# A nanobody against an actinomycete EthD domain

Target, an EthD domain-containing protein from Actinomycetes: MAESLLLAWASPASQESLAEFDTWYDEVHIPELRAAIPSISRVQRFQLVDPANGPTGRYLAVYEMDDADVAAAAAALGGGVKSGRIRMTAAMDTAITPPVTQWYQAHQA

Starting binder, a nanobody (VHH) of 113 residues: QVQLVESGGGLVQPGRSLRLSCAASGYTITLHDLAWYRQAPGKQRELVASIMFYGLASYADSVKGRFTISRDNGKNTVYLQMNSLKPEDTAVYYCNVGADEYWGQGTQVTVSS

Backbone model:
């Protein structure tokens, strides 16, 4: 059972960049995040869909973590990016629909 | 409670610069993505710039090369440096923490000859 989540929203820089964006995400970015945040137990990527108009150009990666310490995970991610251990890509949109992160802990009512 | 307070807006002539600040209180911004939005009268609010908690900045095409977003986690503050201002930059500017979670009250920027 996941104790916490990272939701990472991102878009390709253009339709022409989509294949490069997907390859980077699946083959470079996710493995590097898993190395930086050992508590990641499962990762799945999703495409945002408008129920009336169909698929959009916006994507979500959901990282499930077995550790509730989201602050430690966020610090590890930030450190990895700054050190170059977690690589970014020019194929990701940093203009029209930039990346966004959200952190969640399991909610017990 | 949590407050975001924008400052630094004003009336300036085209080609001049302004620096906006957004100070957070009751809330620590260190591990949050931050953004500046603007809204002109009769128009929808638009994203101007964002900065990830790890420092990656993004800019709308209309401001790229002229505006710079930055953060100072030690002062719990996000900035927008606006250079080469144009009349079309006239708007109320809002800072935002997280995806729509917290918003400031806005600061007016007016660029007029």
């Amino acid at each position: 059972m996941a104790e916490s989540l990272l939701l990472a929203w991102a878009s390709p820089a253009s339709q022409e960049s989509l294949a490069e964006f997907d390859t980077w995400y699946d083959e470079v970015h996710i493995p590097e995040l898993r190395a930086a945040i050992p508590s990641i137990s499962r990762v799945q990527r999703f495409q945002l869909v408008d129920p009336a108009n169909g698929p959009t150009g916006r994507y979500l990666a959901v990282y499930e973590m077995d550790d509730a310490d989201v602050a430690a995970a966020a610090a590890a991610l930030g450190g990895g990016v700054k050190s170059g251990r977690i690589r970014m890509t020019a194929a990701m949109d940093t203009a029209i629909t930039p990346p966004v992160t959200q952190w969640y802990q399991a909610h017990q009512a | 409670q949590v407050q975001l307070v924008e400052s630094g807006g004003g009336l300036v002539q085209p080609g001049r610069s302004l620096r906006l600040s957004c100070a957070a209180s009751g809330y620590t911004i260190t591990l949050h993505d931050l953004a500046w939005y603007r809204q002109a009268p009769g128009k929808q609010r638009e994203l101007v710039a964002s900065i990830m908690f790890y420092g990656l900045a993004s800019y709308a095409d209309s401001v790229k090369g002229r505006f710079t977003i930055s953060r100072d986690n030690g002062k719990n503050t996000v900035y927008l440096q606006m250079n080469s201002l144009k009349p079309e930059d006239t708007a109320v500017y809002y800072c935002n923490v997280g995806a729509d979670e917290y918003w400031g009250q806005g600061t007016q920027v007016t660029v007029s000859s």

The site joined a helical face of the target (A71, A74, L77, G78, V81, K82), a strand (V100 to W103) and loop residues (M88, T94 to P99). Numbering runs sequentially along each chain, without an antibody scheme. All structures and effects described here were computed predictions of the interface, and none was measured. Each mutant was built on, and compared with, the best design so far, called the incumbent.

## CDR2 against helix and loop

The first mutant was S50Y+F53V. Binder S50 had grazed target P98, while F53 had rested against target A74, L77, T101 and W103. Swapping in the pair gave a far weaker predicted binder, with no reliable pose. Valine probably fell short of the ring's partners, though the changes were not separated here.

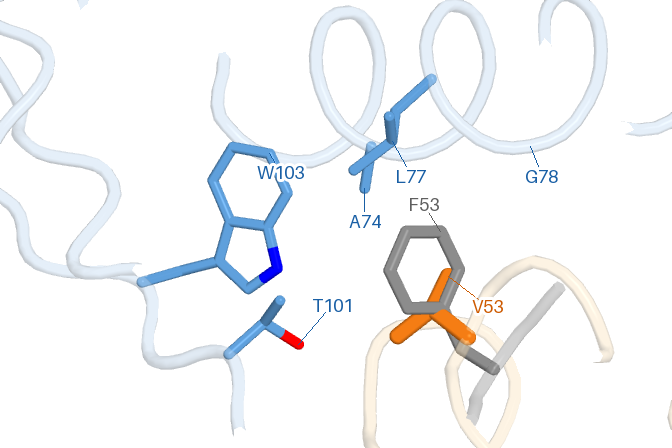
F53V near target A74, L77, T101 and W103, with the old side chain gray, the new one orange and the target's residues blue. Each close-up shows one of several predicted models, with close polar atoms joined by dashes; a bond that most other predictions lack is treated as absent in the text.

M52F replaced a methionine lying against target P99 and V100. When binding was modelled, the result was a large loss. F52 retained only P99, and binder Y54, S58 and Y59 lost contacts with target M88, P98 and T94, respectively. The rigid ring may have displaced CDR2 where flexible methionine had fitted.

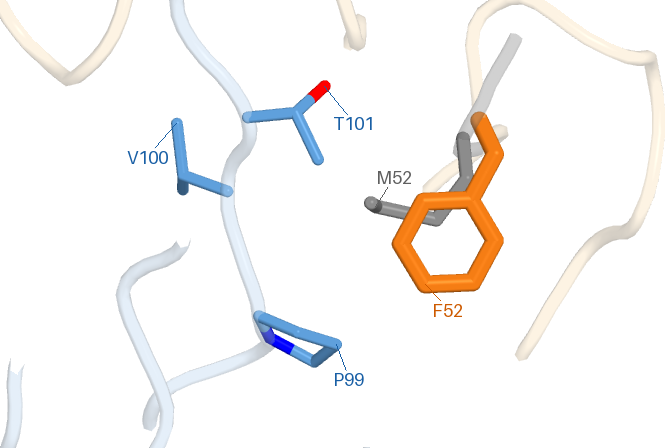
M52F beside target P99, V100 and T101.

F53R+Y54R exchanged both F53, on the target's helix and strand, and Y54, on target G78, V81 and M88. Predicted affinity was greatly reduced, and the binder could not be placed with confidence. Positive charges plausibly suited this largely nonpolar surface poorly.

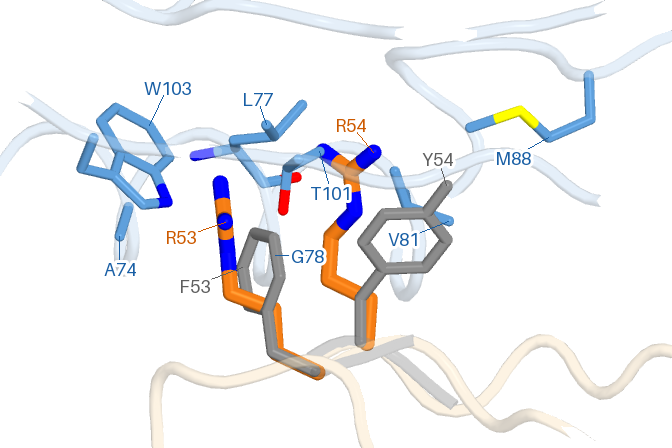
F53R+Y54R laid onto the earlier pose, near target A74, L77, V81 and W103.

Y54R+L56I+Y59F altered that same tyrosine, along with L56, which had brushed target M92, T94 and P99, and Y59, whose backbone had hydrogen-bonded to that of target T94. With these applied, computed binding fell steeply and the pose became uncertain. Arginine was again a suspect, although it was never tested alone.

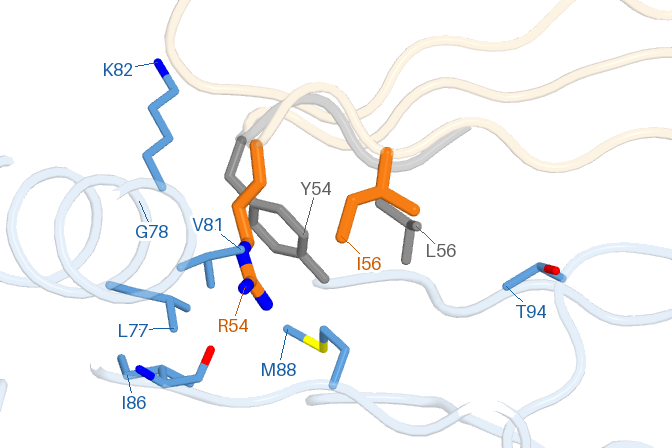
Y54R and L56I laid onto the earlier pose, near target V81, M88 and T94.

## CDR1 and CDR2 along the strand and prolines

In D33M+Y54W+Y59M, changes to the same tyrosines accompanied replacement of D33, which had hydrogen-bonded to the backbone and side chain of target T101. This mutant's predicted affinity was far lower than the incumbent's, and no dependable complex emerged. Methionine could not reproduce the carboxylate's bonding, one possible cause among several.

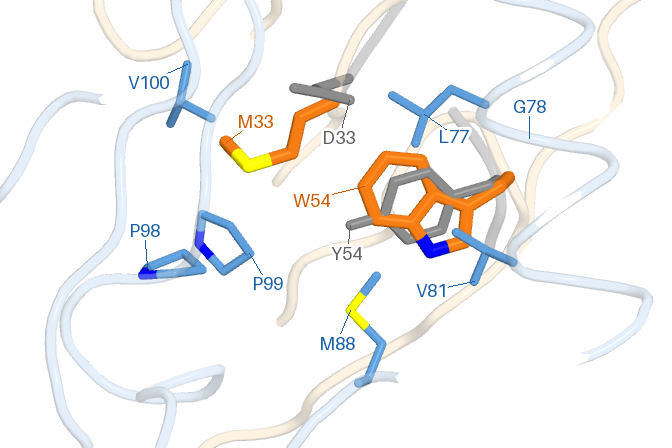
Y54W and D33M near target V81, M88, P99 and V100.

D33T changed only the aspartate bonded to target T101. Swapping it in left a much weaker binder in the model, without a settled pose. A polar side chain was evidently insufficient, suggesting that the carboxylate's reach or geometry mattered.

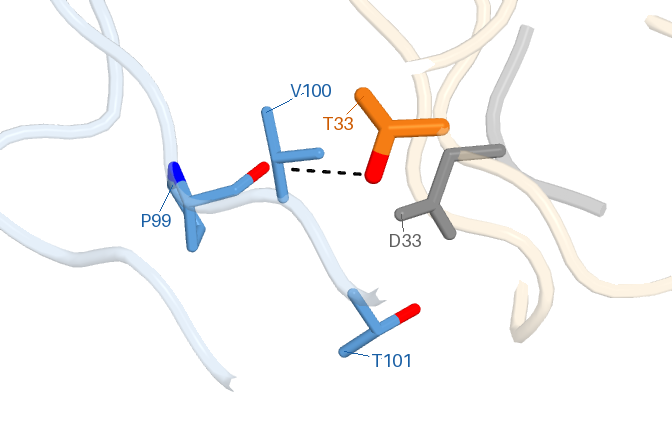
D33T beside target P99, V100 and T101.

S50Y was then tried alone, at the serine that skimmed target P98. Binding was computed to suffer a large loss, with no trustworthy pose. This change could therefore have accounted for the first mutant's result. In this background, the ring or its hydroxyl may have lacked room.

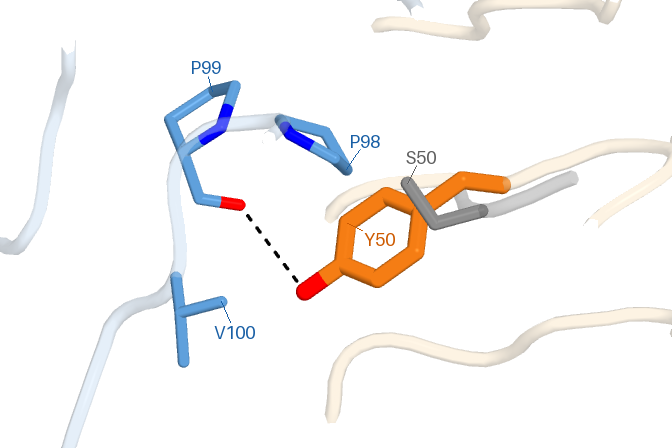
S50Y beside target P98, P99 and V100.

S50R+Y54R put arginines in place of that serine and of the tyrosine on target G78, V81 and M88. Expected affinity was sharply reduced, and the placement was again unreliable. Neither of these target surfaces offered an obvious acidic partner.

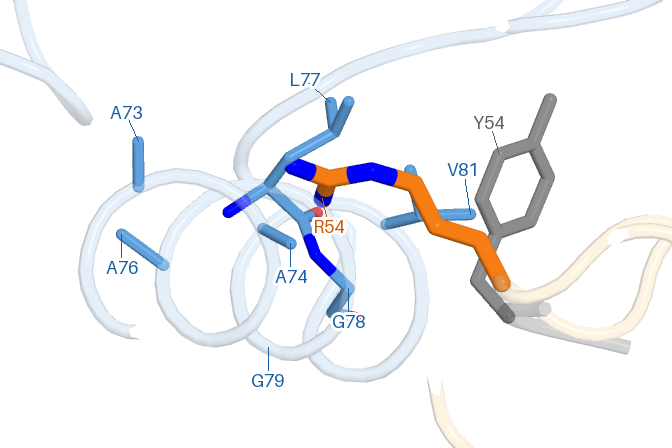
Y54R laid onto the earlier pose, near target L77, G78 and V81.

L56P replaced the leucine in light contact with target M92, T94 and P99. Once it was applied, predicted binding dropped a long way and no convincing pose remained. Because leucine had touched so little, a likely explanation was that proline distorted the CDR2 backbone.

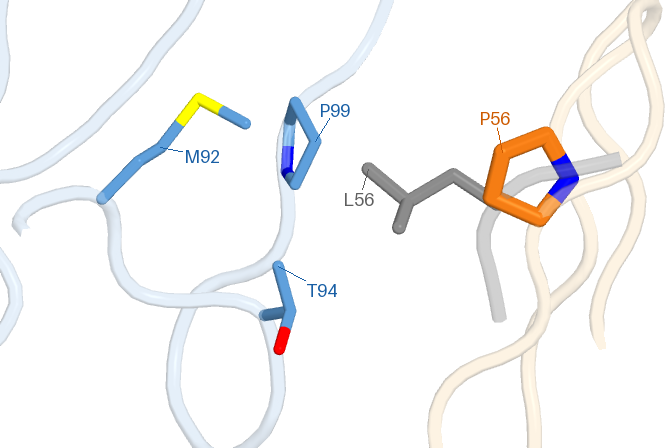
L56P near target M92, T94 and P99.

L31H+F53L+Y59F changed L31, which had lain on target A71 and A74, together with the helix-facing F53 and the T94-bonded Y59. The mutant's modelled affinity was far below the incumbent's, its pose unresolved. Thinner nonpolar cover of the helix was a possible but unisolated cause.

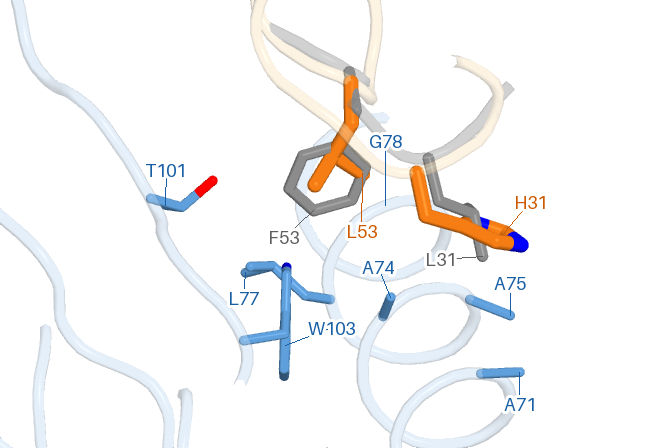
F53L and L31H near target A71, A74, L77 and W103.

## The target loop and CDR3

S50A+S58D altered the serine near target P98 and also S58, which had touched target T94 and P98 and hydrogen-bonded to the T94 backbone. Swapping these in produced a weaker predicted binder. A50 met P98, while D58 bonded to the T94 side chain and touched A95. Binder L47 and F53 gained contacts, but M52 left target V100, and neither position 58 nor Y59 still bonded to the T94 backbone. Those losses may have outweighed the new packing.

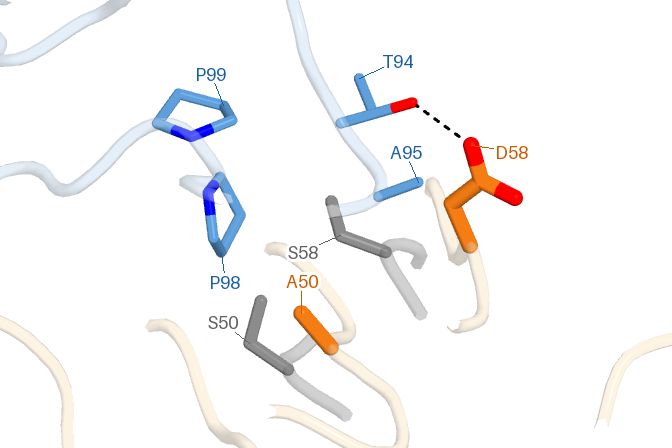
S58D and S50A beside target T94, A95, P98 and P99.

G98A+A99G moved a methyl group within CDR3, where G98 had lacked any steady contact and A99 had grazed target Q102. Modelling of binding showed a gain, and this mutant became the incumbent. Binder A98 now sat against target V100, with G99 lightly touching V100 and Q102. The methyl seemed better placed, although glycine's flexibility could also have helped.

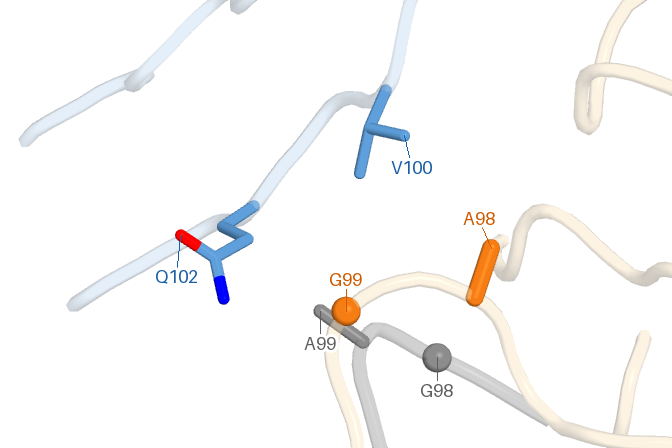
A99G and G98A beside target V100 and Q102.

S50F returned to the serine at the edge of target P98. Predicted affinity improved, and the change was carried forward. F50 lay against target P98 and P99, and the backbone of binder Y54 gained a hydrogen bond to target K82, while L31 lost the helix and M52 lost V100. Aromatic rings often pack well on proline. The contrast with S50Y might have reflected the absent hydroxyl or the altered CDR3.

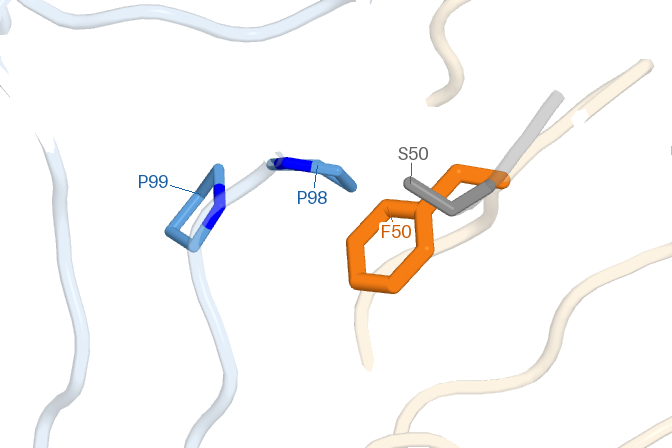
S50F beside target P98 and P99.

## The helical face and the strand

F53G+Y54T+Y59R removed F53 from target A74, L77, T101 and W103, Y54 from target G78, V81 and K82, and Y59 from what was now a faint contact with target A95. With these applied, computed binding went down steeply. G53 and R59 made no lasting contact, T54 touched target L77, G78 and V81, and binder S58 lost its bond to the T94 backbone. Emptying the space filled by F53 was probably costly.

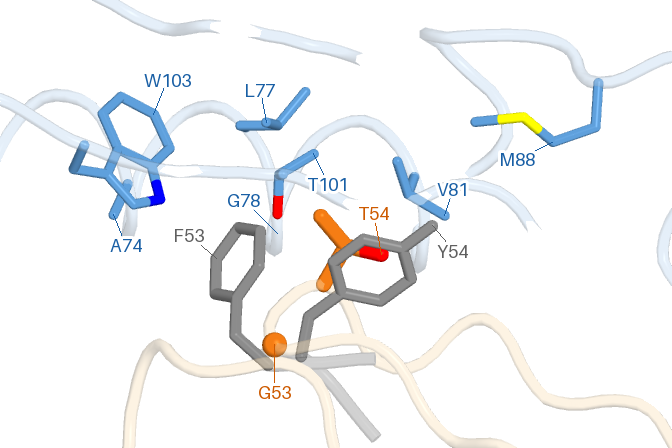
Y54T and F53G near target A74, L77, V81 and W103.

H32I+F53Y+S58N changed H32, which had no steady contact, F53 on the helix and strand, and S58, bonded to the target T94 backbone. Predicted affinity was similar to the incumbent's, and the mutant was not retained. I32 stayed disengaged. Y53 hydrogen-bonded to the backbone of target A74 and kept its packing except on T101, while N58 bonded to the T94 side chain. Gains and losses apparently balanced.

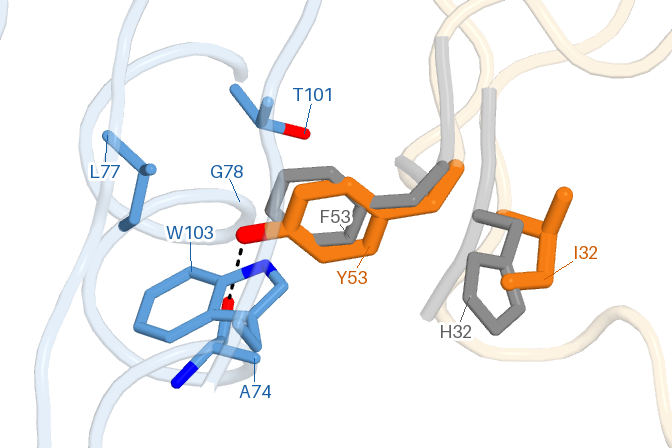
F53Y and H32I near target A74, L77, T101 and W103.

D33E+Y59Q+G99Y altered the aspartate on target T101, the tyrosine near target A95, and G99, whose backbone by now hydrogen-bonded to target Q102. Swapping them in gave a far weaker modelled binder. E33 preserved the T101 bonding, Q59 still brushed A95, and Y99 touched target W9, V100 and Q102. However, the backbone bonds to Q102 and K82 disappeared, as did binder A98's contact with V100. Added bulk may have pushed CDR3 out of position.

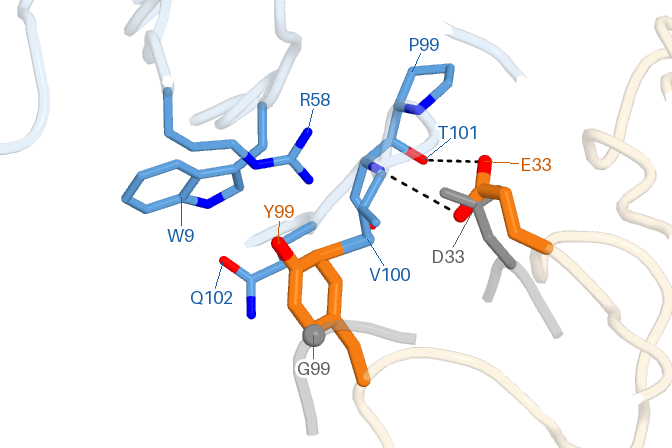
D33E and G99Y near target W9, V100, T101 and Q102.

S58G+G99F replaced the residues bonded to target T94 and Q102. When binding was predicted, the result was a loss relative to the incumbent. G58 only skimmed T94, and F99 packed against V100 and Q102 without the backbone bond. Binder L31 regained the helix and Y54 traded target K82 for M88, but extra packing seemingly failed to repay the lost hydrogen bonds.

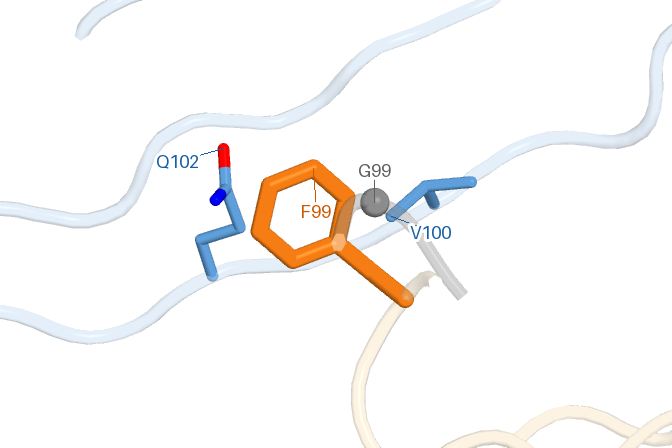
G99F beside target V100 and Q102.

F50S+F53Y+S58N changed F50 on target P98 and P99, F53 on the helix and strand, and S58 on target T94. Computed affinity improved, making this the incumbent. S50 only grazed P98, Y53 again bonded to the A74 backbone, N58 lay against T94 and P98, and binder L47 reached target I96. Serine may have let the neighbouring residues settle closer, but the contacts did not establish why undoing an earlier gain belonged to a better combination.

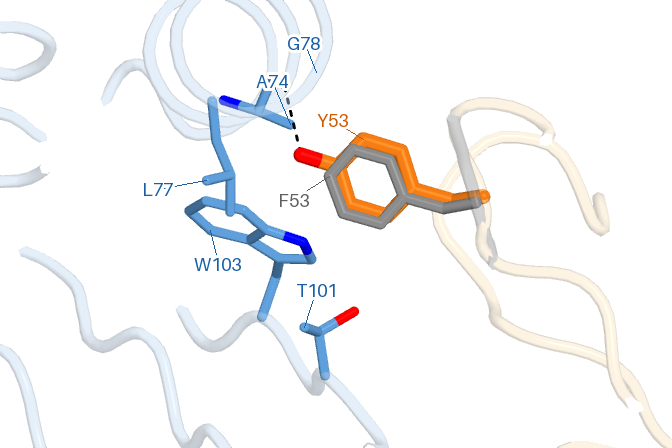
F53Y beside target A74, L77, T101 and W103.

## The assembled interface

That last mutant was the best overall. It differed from the start by F53Y+S58N+G98A+A99G, and had a confidently modelled interface and much stronger predicted binding.

Final sequence: QVQLVESGGGLVQPGRSLRLSCAASGYTITLHDLAWYRQAPGKQRELVASIMYYGLANYADSVKGRFTISRDNGKNTVYLQMNSLKPEDTAVYYCNVAGDEYWGQGTQVTVSS

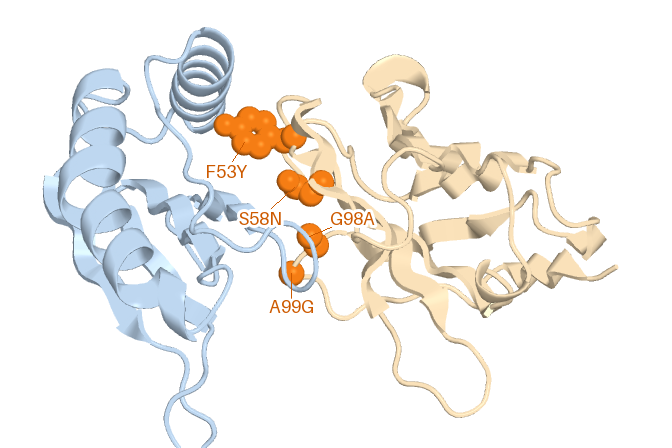
The final complex, with the target pale blue, the binder pale orange and side chains differing from the start as orange spheres.

The predictions favored aromatic residues at binder positions 53 and 54, covering target A74, L77, G78, V81 and W103, with Y53 also bonding to the helix backbone. Along the target strand, they favored D33 bonding to T101, and a compact A98 and G99 meeting V100 and Q102. Against the target loop, they favored flexible M52 on P99, L47 on I96 and P98, and a small neutral polar residue at 58 beside T94. Position 50 depended on context, with serine and phenylalanine each serving in improved designs.

The single changes to avoid, on these predictions, were D33T, S50Y, M52F and L56P. Arginine on the nonpolar surfaces, nonaromatic residues at 53 and large rings at 99 were also disfavored, though only as parts of combined changes.